# Shaping a minibinder against chorismate mutase

A proline on the surface of chorismate mutase from Rhodobacterales offers its ring to a cluster of aromatic side chains from a 93-residue minibinder. The structures and binding effects described here all come from computation, and none is an experimental observation.

Target: MTRPGRDETGLHPVPPGEARSLDDIRAGIDGIDRRIIELLALRLAYVHRAADFKSDLGSVPAPERVRAMLDDRAEWAGFVGLSPDFIAPLFAQISEWFIRQQIAHWPDRNPVASESKPDPTPAPGADNRRDAP

Starting binder: SFMKELDEILKEEFKIMLKEMKKGILKSEEEIQKKGEKIAKKIKKRFENFLKHHHRFRKWYRKKFNNIMWDFKHFVKMAPLILEEYKRKRAKQ

Predicted structure:
């Protein structure tokens, strides 16, 4: 019976069903939260890049896309047993903050749609979203 | 169709608001909100009048209208952020 130690990176905690203490659970939650923050940072990079493909500042909010996204995220929540009533408002906040960042990023916009991009950095849990709000 | 016309009117109104913000005619969040509320009330009155004459499919019309209004309200909610960006550009020359 081998007990895995704490993941030294903090990114791959012991599974919840294998936890043997509250400290194991807290380490697991801390690791998950770190991953969530890292994924939000990657989302920001996509959102910044999306500005390069939009023709004017009025195009940034994209409410039809946001409404569709919120509907999809609520559906995704249901598939994994999370409440849509929690997830939909959470992603509404995420979307609004990221629209703020895209607008703030706009003053240095460079239309680079034809340029080659560097190879993408491997993303933990790869997010294949096509377009950002 | 009538619902498409409402959607197009609201999209055009937002384009006009963007031009007014860029030109300095709309200068504050308060002015943006007041204009947005005025536009929304006018469109809501037109929708409710339409609905009086279309008893069938009322739930479908209401859902479509709610989506159209959500989109417009989202534009208006984000508009102050765009206004602040236009102001920053003017301050830089």
């Amino acid at each position: 019976m081998t007990r895995p130690g704490r993941d030294e990176t903090g990114l791959h905690p012991v599974p919840p069903g294998e936890a043997r203490s509250l400290d194991d659970i807290r380490a697991g939650i801390d690791g998950i939260d770190r991953r969530i923050i890292e994924l939000l940072a990657l989302r920001l990079a996509y959102v910044h890049r999306a500005a390069d493909f939009k023709s004017d500042l009025g195009s940034v909010p994209a409410p039809e896309r946001v409404r569709a996204m919120l509907d999809d995220r609520a559906e995704w929540a249901g598939f994994v047993g999370l409440s849509p009533d929690f997830i939909a408002p959470l992603f509404a906040q995420i979307s609004e903050w990221f629209i703020r960042q895209q607008i703030a990023h706009w003053p240095d916009r460079n239309p680079v749609a034809s340029e080659s991009k560097p190879d993408p950095t491997p993303a933990p849990g790869a997010d294949n979203r096509r377009d950002a709000p | 169709s009538f619902m498409k016309e409402l959607d197009e009117i609201l999209k055009e109104e937002f384009k006009i608001m963007l031009k007014e913000m860029k030109k300095g005619i709309l200068k504050s969040e308060e002015e943006i909100q007041k204009k947005g509320e005025k536009i929304a009330k006018k469109i809501k009155k037109r929708f409710e009048n339409f609905l009086k004459h279309h008893h069938r499919f009322r739930k479908w019309y209401r859902k479509k209208f709610n989506n159209i209004m959500w989109d417009f309200k989202h534009f208006v909610k984000m508009a102050p952020l765009i206004l602040e960006e236009y102001k920053r550009k003017r301050a830089k020359q």

That proline is target P63, which meets W70, D71, H74 and F75 on binder helix 3. The same helix continues past target E96, I103 and L57, while binder helix 1 reaches target G58 and E64. Each round makes substitutions in the incumbent, the best binder so far.

## Round 1

Q: Binder W70 rests against target P63, V66, R67 and L70, and binder E85 against target L57. What does W70V+E85W do?

A: The pair is predicted to be deleterious, and the starting design stays. The variant cannot be placed reliably on the target, and neither substitution can be blamed alone.

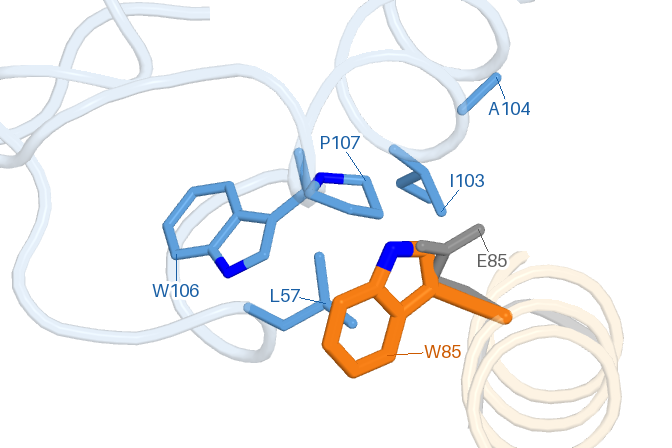
E85W near target L57, I103 and W106, with the old side chain gray, the new one orange and target residues blue. The close-ups each come from a single predicted structure, whose polar contacts are dashed; the text follows the consensus of the predictions, so the two can differ.

## Round 2

Q: What if only binder E85, the neighbor of target L57, changes, through E85Y?

A: The substitution is predicted to be neutral and is not kept. Tyrosine holds L57 and adds target W106, but contacts lost elsewhere, including binder L18 with target G58, may offset this.

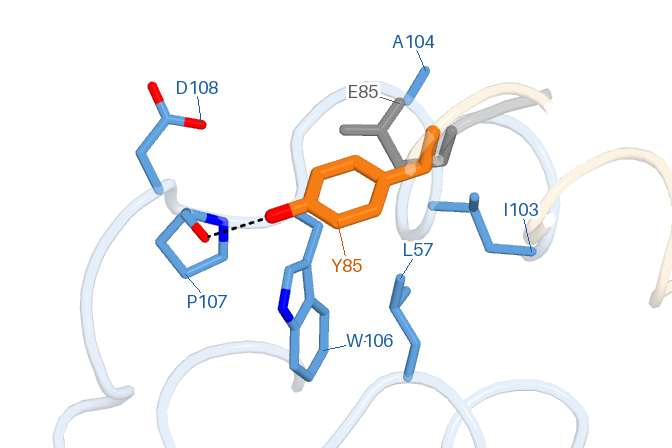
E85Y beside target L57, W106 and D108.

## Round 3

Q: How does W70I fare, putting isoleucine where the indole spans target P63, V66, R67 and L70?

A: It brings a large predicted loss and is dropped. No dependable binding mode emerges. Isoleucine is hydrophobic too, so the breadth of the ring probably matters here.

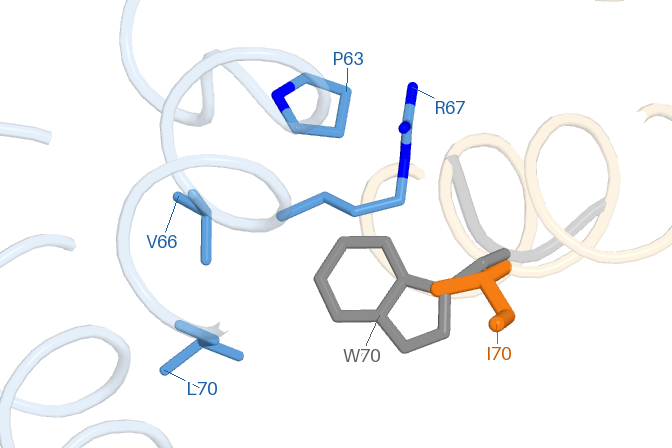
W70I laid onto the incumbent's pose, with target P63, V66, R67 and L70.

## Round 4

Q: Binder D7, on helix 1, sits near the like charge of target E64. What follows from D7I?

A: Predicted binding is about unchanged, so the incumbent stays. The binder shifts, bringing I7 against P124 in the target's tail and breaking the salt bridge from binder K11 to target E64. Any relief from repulsion may be spent in that exchange.

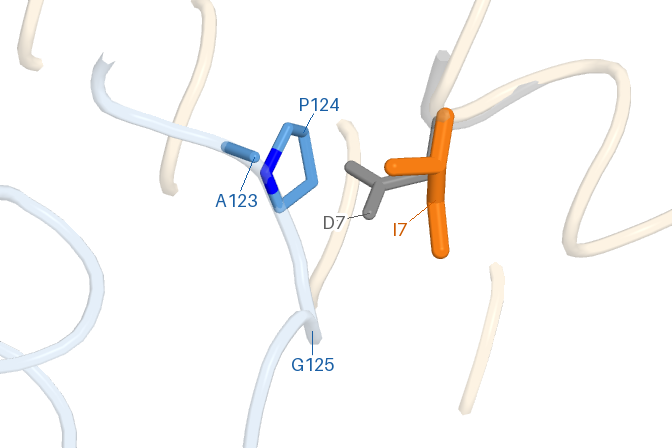
D7I near target A123, P124 and G125, with the old binder laid onto the new pose.

## Round 5

Q: Binder D71 touches target P63 and the similarly charged E64, and forms a salt bridge with target R67. What happens with D71S?

A: The variant is a far poorer predicted binder and is set aside. Its position on the target is uncertain. Serine cannot pair charges with R67, a bond that may outweigh the repulsion from E64.

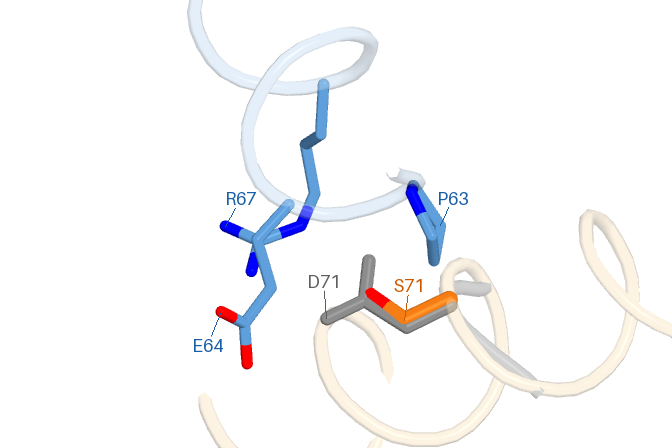
D71S laid onto the incumbent's pose, with target P63, E64 and R67.

## Round 6

Q: Binder W70 and D71 both meet target P63 and R67. What should we expect from W70Y+D71L?

A: A large predicted loss follows, leaving the incumbent in place. The model settles on no trustworthy complex. The smaller ring, the missing charge or both could be responsible.

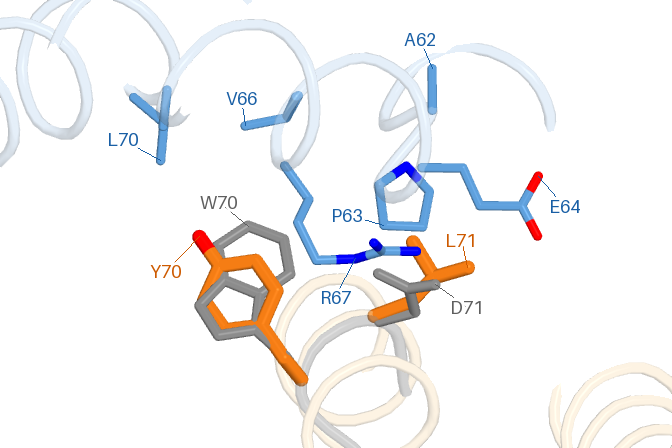
W70Y+D71L laid onto the incumbent's pose, with target P63, E64, V66 and R67.

## Round 7

Q: Binder F75 leans on target P63. Does adding a hydroxyl, through F75Y, matter?

A: It is predicted to be neutral, and phenylalanine stays. Tyrosine also reaches target P61, while binder W70 lets go of target L70, so the contacts seem merely redistributed.

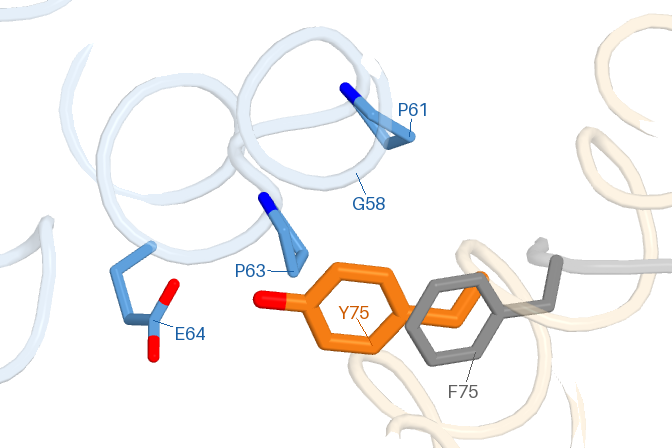
F75Y beside target G58, P61, P63 and E64.

## Round 8

Q: Binder L81 lies against target R100 and I103. What comes of L81A?

A: It is predicted to be beneficial, and the variant becomes the incumbent. Alanine retains only the contact with I103. The contacts do not explain the gain, though a small side chain may let the helices sit together more comfortably.

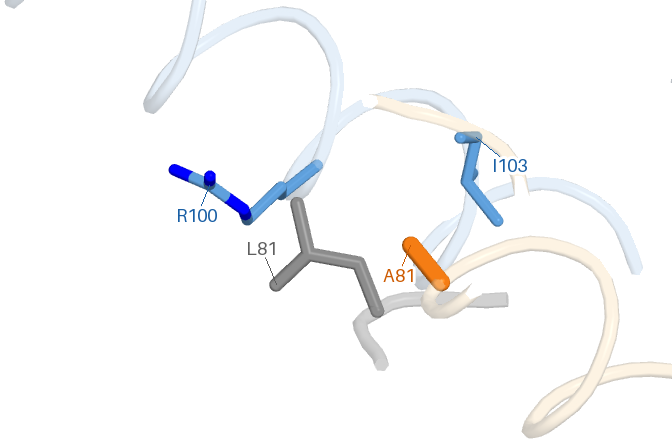
L81A opposite target R100 and I103.

## Round 9

Q: Binder A81 now touches target I103. Where does A81I lead?

A: It leads to a predicted loss, so alanine remains. Isoleucine reaches target R100, and binder R88 and K92 gain salt bridges to target D108. Even so, both isoleucine and leucine trail alanine, suggesting that bulk is unwelcome here.

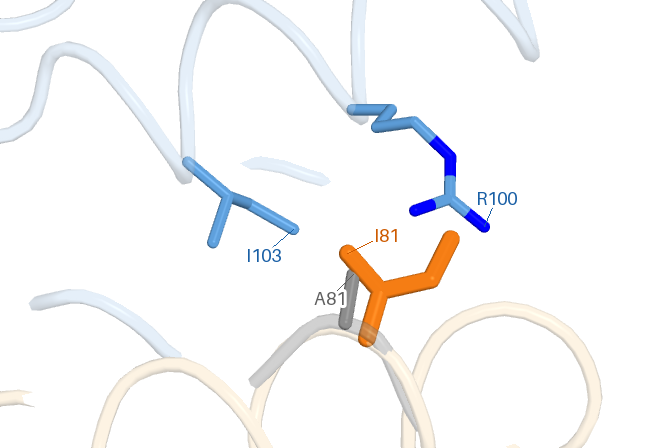
A81I opposite target R100 and I103.

## Round 10

Q: Binder L18 contacts target G58, and binder E85 now contacts target L57 and P107. How does L18V+E85Y compare?

A: This is a better predicted binder, and both substitutions carry forward. V18 only grazes G58, while Y85 lies against target L57 and W106 and hydrogen-bonds to target D108. E85Y alone is neutral in round 2, so the gain could reflect V18, the combination or the A81 background.

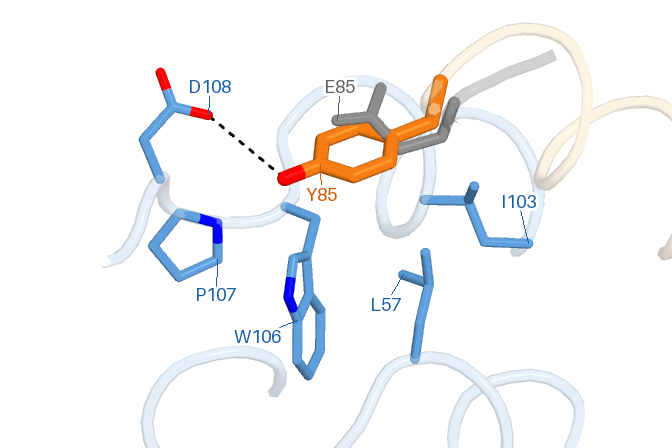
E85Y among target L57, W106, P107 and D108.

## Round 11

Q: Binder H74 touches target P61 and P63 and hydrogen-bonds to the P61 backbone. What does H74W change?

A: The predicted effect is neutral, and histidine is retained. Tryptophan preserves those interactions and extends to target V66, S95, E96 and I99. The shared hydrogen bond may count for more than the added surface.

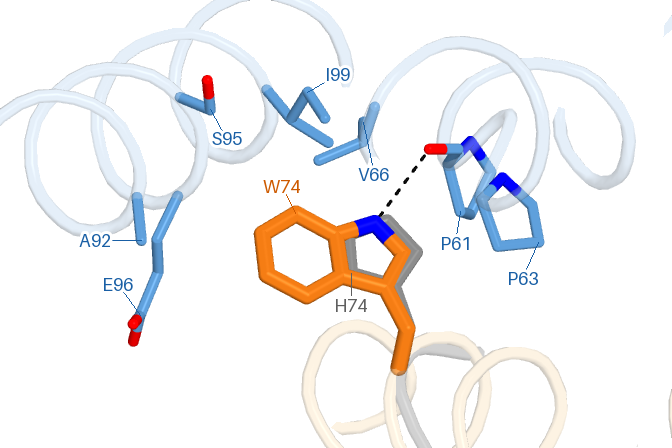
H74W among target P61, P63, V66, E96 and I99.

## Round 12

Q: Binder M78 nestles among target P61, E96, I99 and R100. What is the effect of M78Q?

A: It is predicted to be deleterious and is not kept. Glutamine still touches P61 and I99 and hydrogen-bonds to the E96 backbone, while binder Y85 loses its bond to target D108. Burying an amide in this largely nonpolar spot probably costs more than the new bond repays.

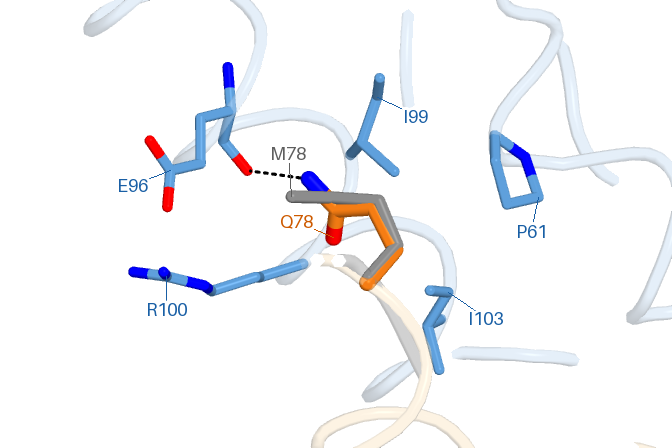
M78Q among target P61, E96, I99 and R100.

## Round 13

Q: Binder F75 now covers target P61 and P63, and binder I82 meets target L57 and I103. What about F75M+I82L?

A: The result is a poorer predicted binder, and the incumbent stands. Both new side chains keep the same partners, so the difference may lie in their fit, at either position or both.

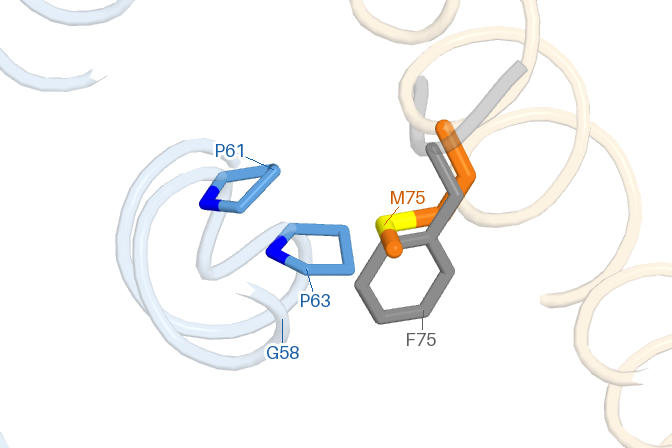
F75M beside target G58, P61 and P63.

## Round 14

Q: On binder helix 1, F14 rests on target G58. How does F14W perform?

A: It gives a predicted gain and joins the incumbent. Tryptophan stays against G58 and adds a hydrogen bond to its backbone. The indole NH, a donor that phenylalanine lacks, is the likely reason.

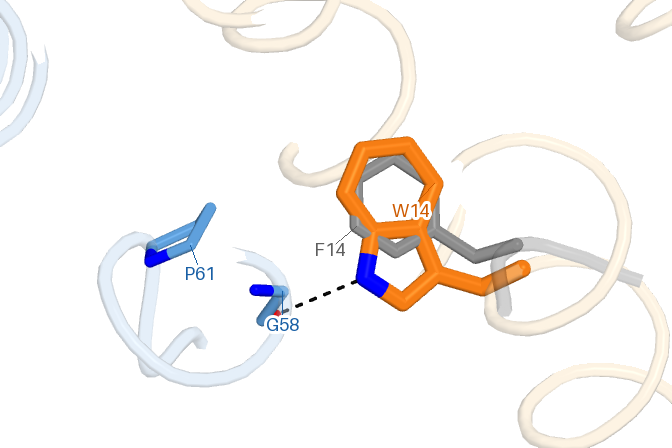
F14W beside target G58 and P61.

## Round 15

Q: Binder N67 touches target R67, while binder H74 contacts target P61, P63 and V66 and bonds to the P61 backbone. What does N67E+H74I bring?

A: It brings a predicted loss, and neither substitution is kept. E67 forms a salt bridge with target R67, but I74 retains only target P63. Losing the backbone bond plausibly outweighs the new charge pair, though the two effects are not separated.

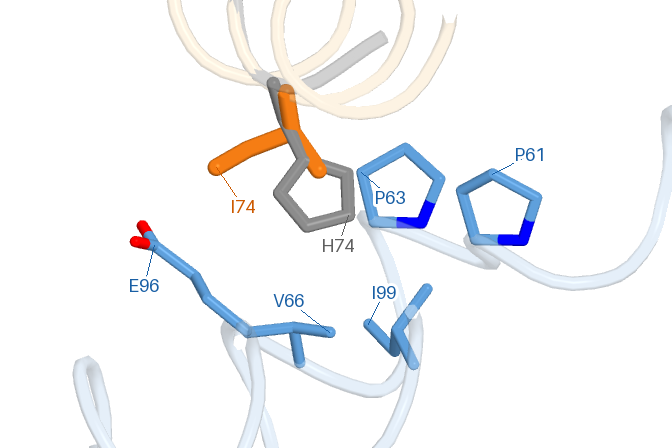
H74I near target P61, P63 and V66.

## Round 16

Q: Binder D71 still touches target P63 and pairs with target R67. What if D71G removes its side chain?

A: The substitution is predicted to be deleterious, so aspartate stays. Glycine scarcely reaches P63, and the missing salt bridge probably contributes. The contacts do not explain why serine costs more in the earlier background.

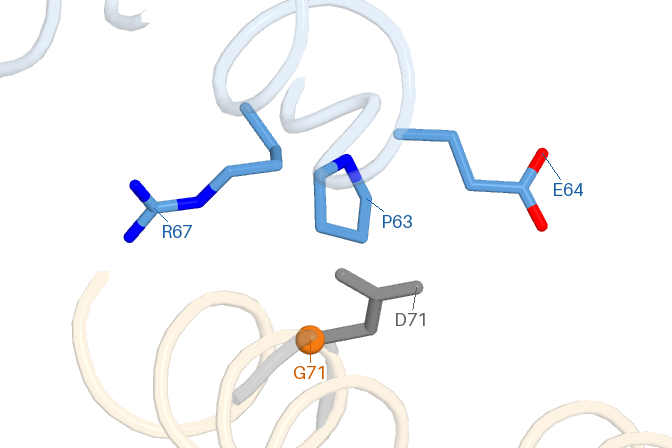
D71G near target P63, E64 and R67.

## Round 17

Q: Binder I82 sits against target L57 and I103. How does I82S turn out?

A: It is predicted to be strongly deleterious and is discarded. No reliable placement is found. A small polar side chain presumably leaves these hydrophobic target residues poorly covered.

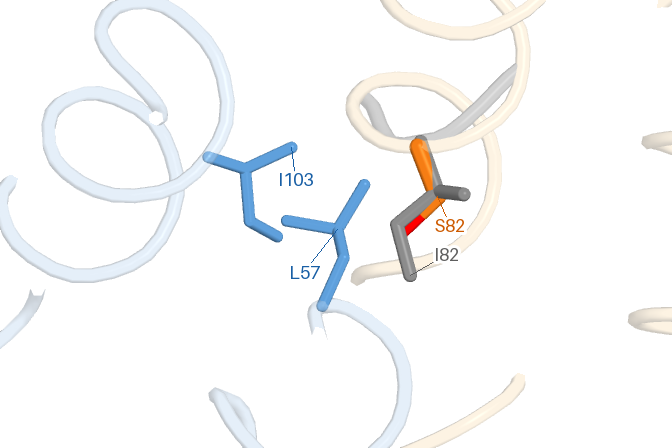
I82S near target L57 and I103.

## Round 18

Q: Binder D71 engages target P63 and R67, and binder F75 engages target P61 and P63. What results from D71I+F75M?

A: The predicted loss is large, and the incumbent holds. The modelled complex is too uncertain to read. Removing the aspartate's charge is a plausible cause, as in other rounds, but F75M may share the blame.

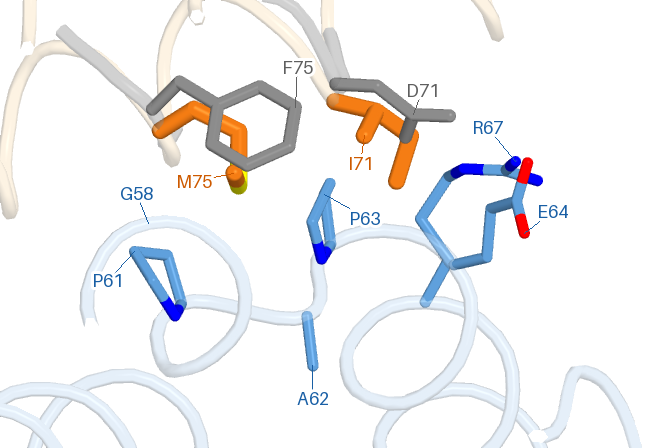
D71I+F75M laid onto the incumbent's pose, with target P61, P63, E64 and R67.

## What this target wants

The best design is the incumbent from round 14, carrying F14W+L18V+L81A+E85Y. It is a far better predicted binder than the start, and its interface is modelled with confidence.

Final binder: SFMKELDEILKEEWKIMVKEMKKGILKSEEEIQKKGEKIAKKIKKRFENFLKHHHRFRKWYRKKFNNIMWDFKHFVKMAPAILEYYKRKRAKQ

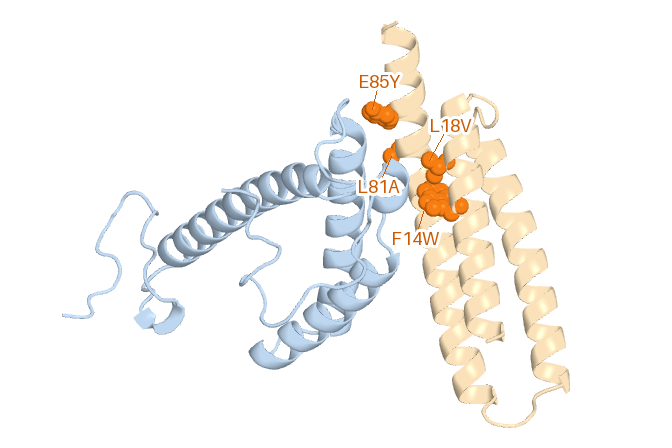
The final complex, with the target pale blue, the binder pale orange and the side chains that differ from the start as orange spheres.

Around target P63 and R67, the predictions favor a broad tryptophan ring at binder position 70 and a salt-bridging aspartate at 71. They also favor rings that donate hydrogen bonds to the target backbone: tryptophan at 14 for G58, and histidine or tryptophan at 74 for P61. Phenylalanine and tyrosine serve about equally at binder position 75.

Farther along binder helix 3, the predicted preference is for methionine at 78, a small alanine at 81 and a hydrophobic isoleucine at 82. Binder V18 and Y85 are supported only as a pair.

The predictions argue against shrinking binder W70, removing the charge at 71, placing polar side chains at 78 or 82, and adding bulk at 81, even where that bulk touches more of the target.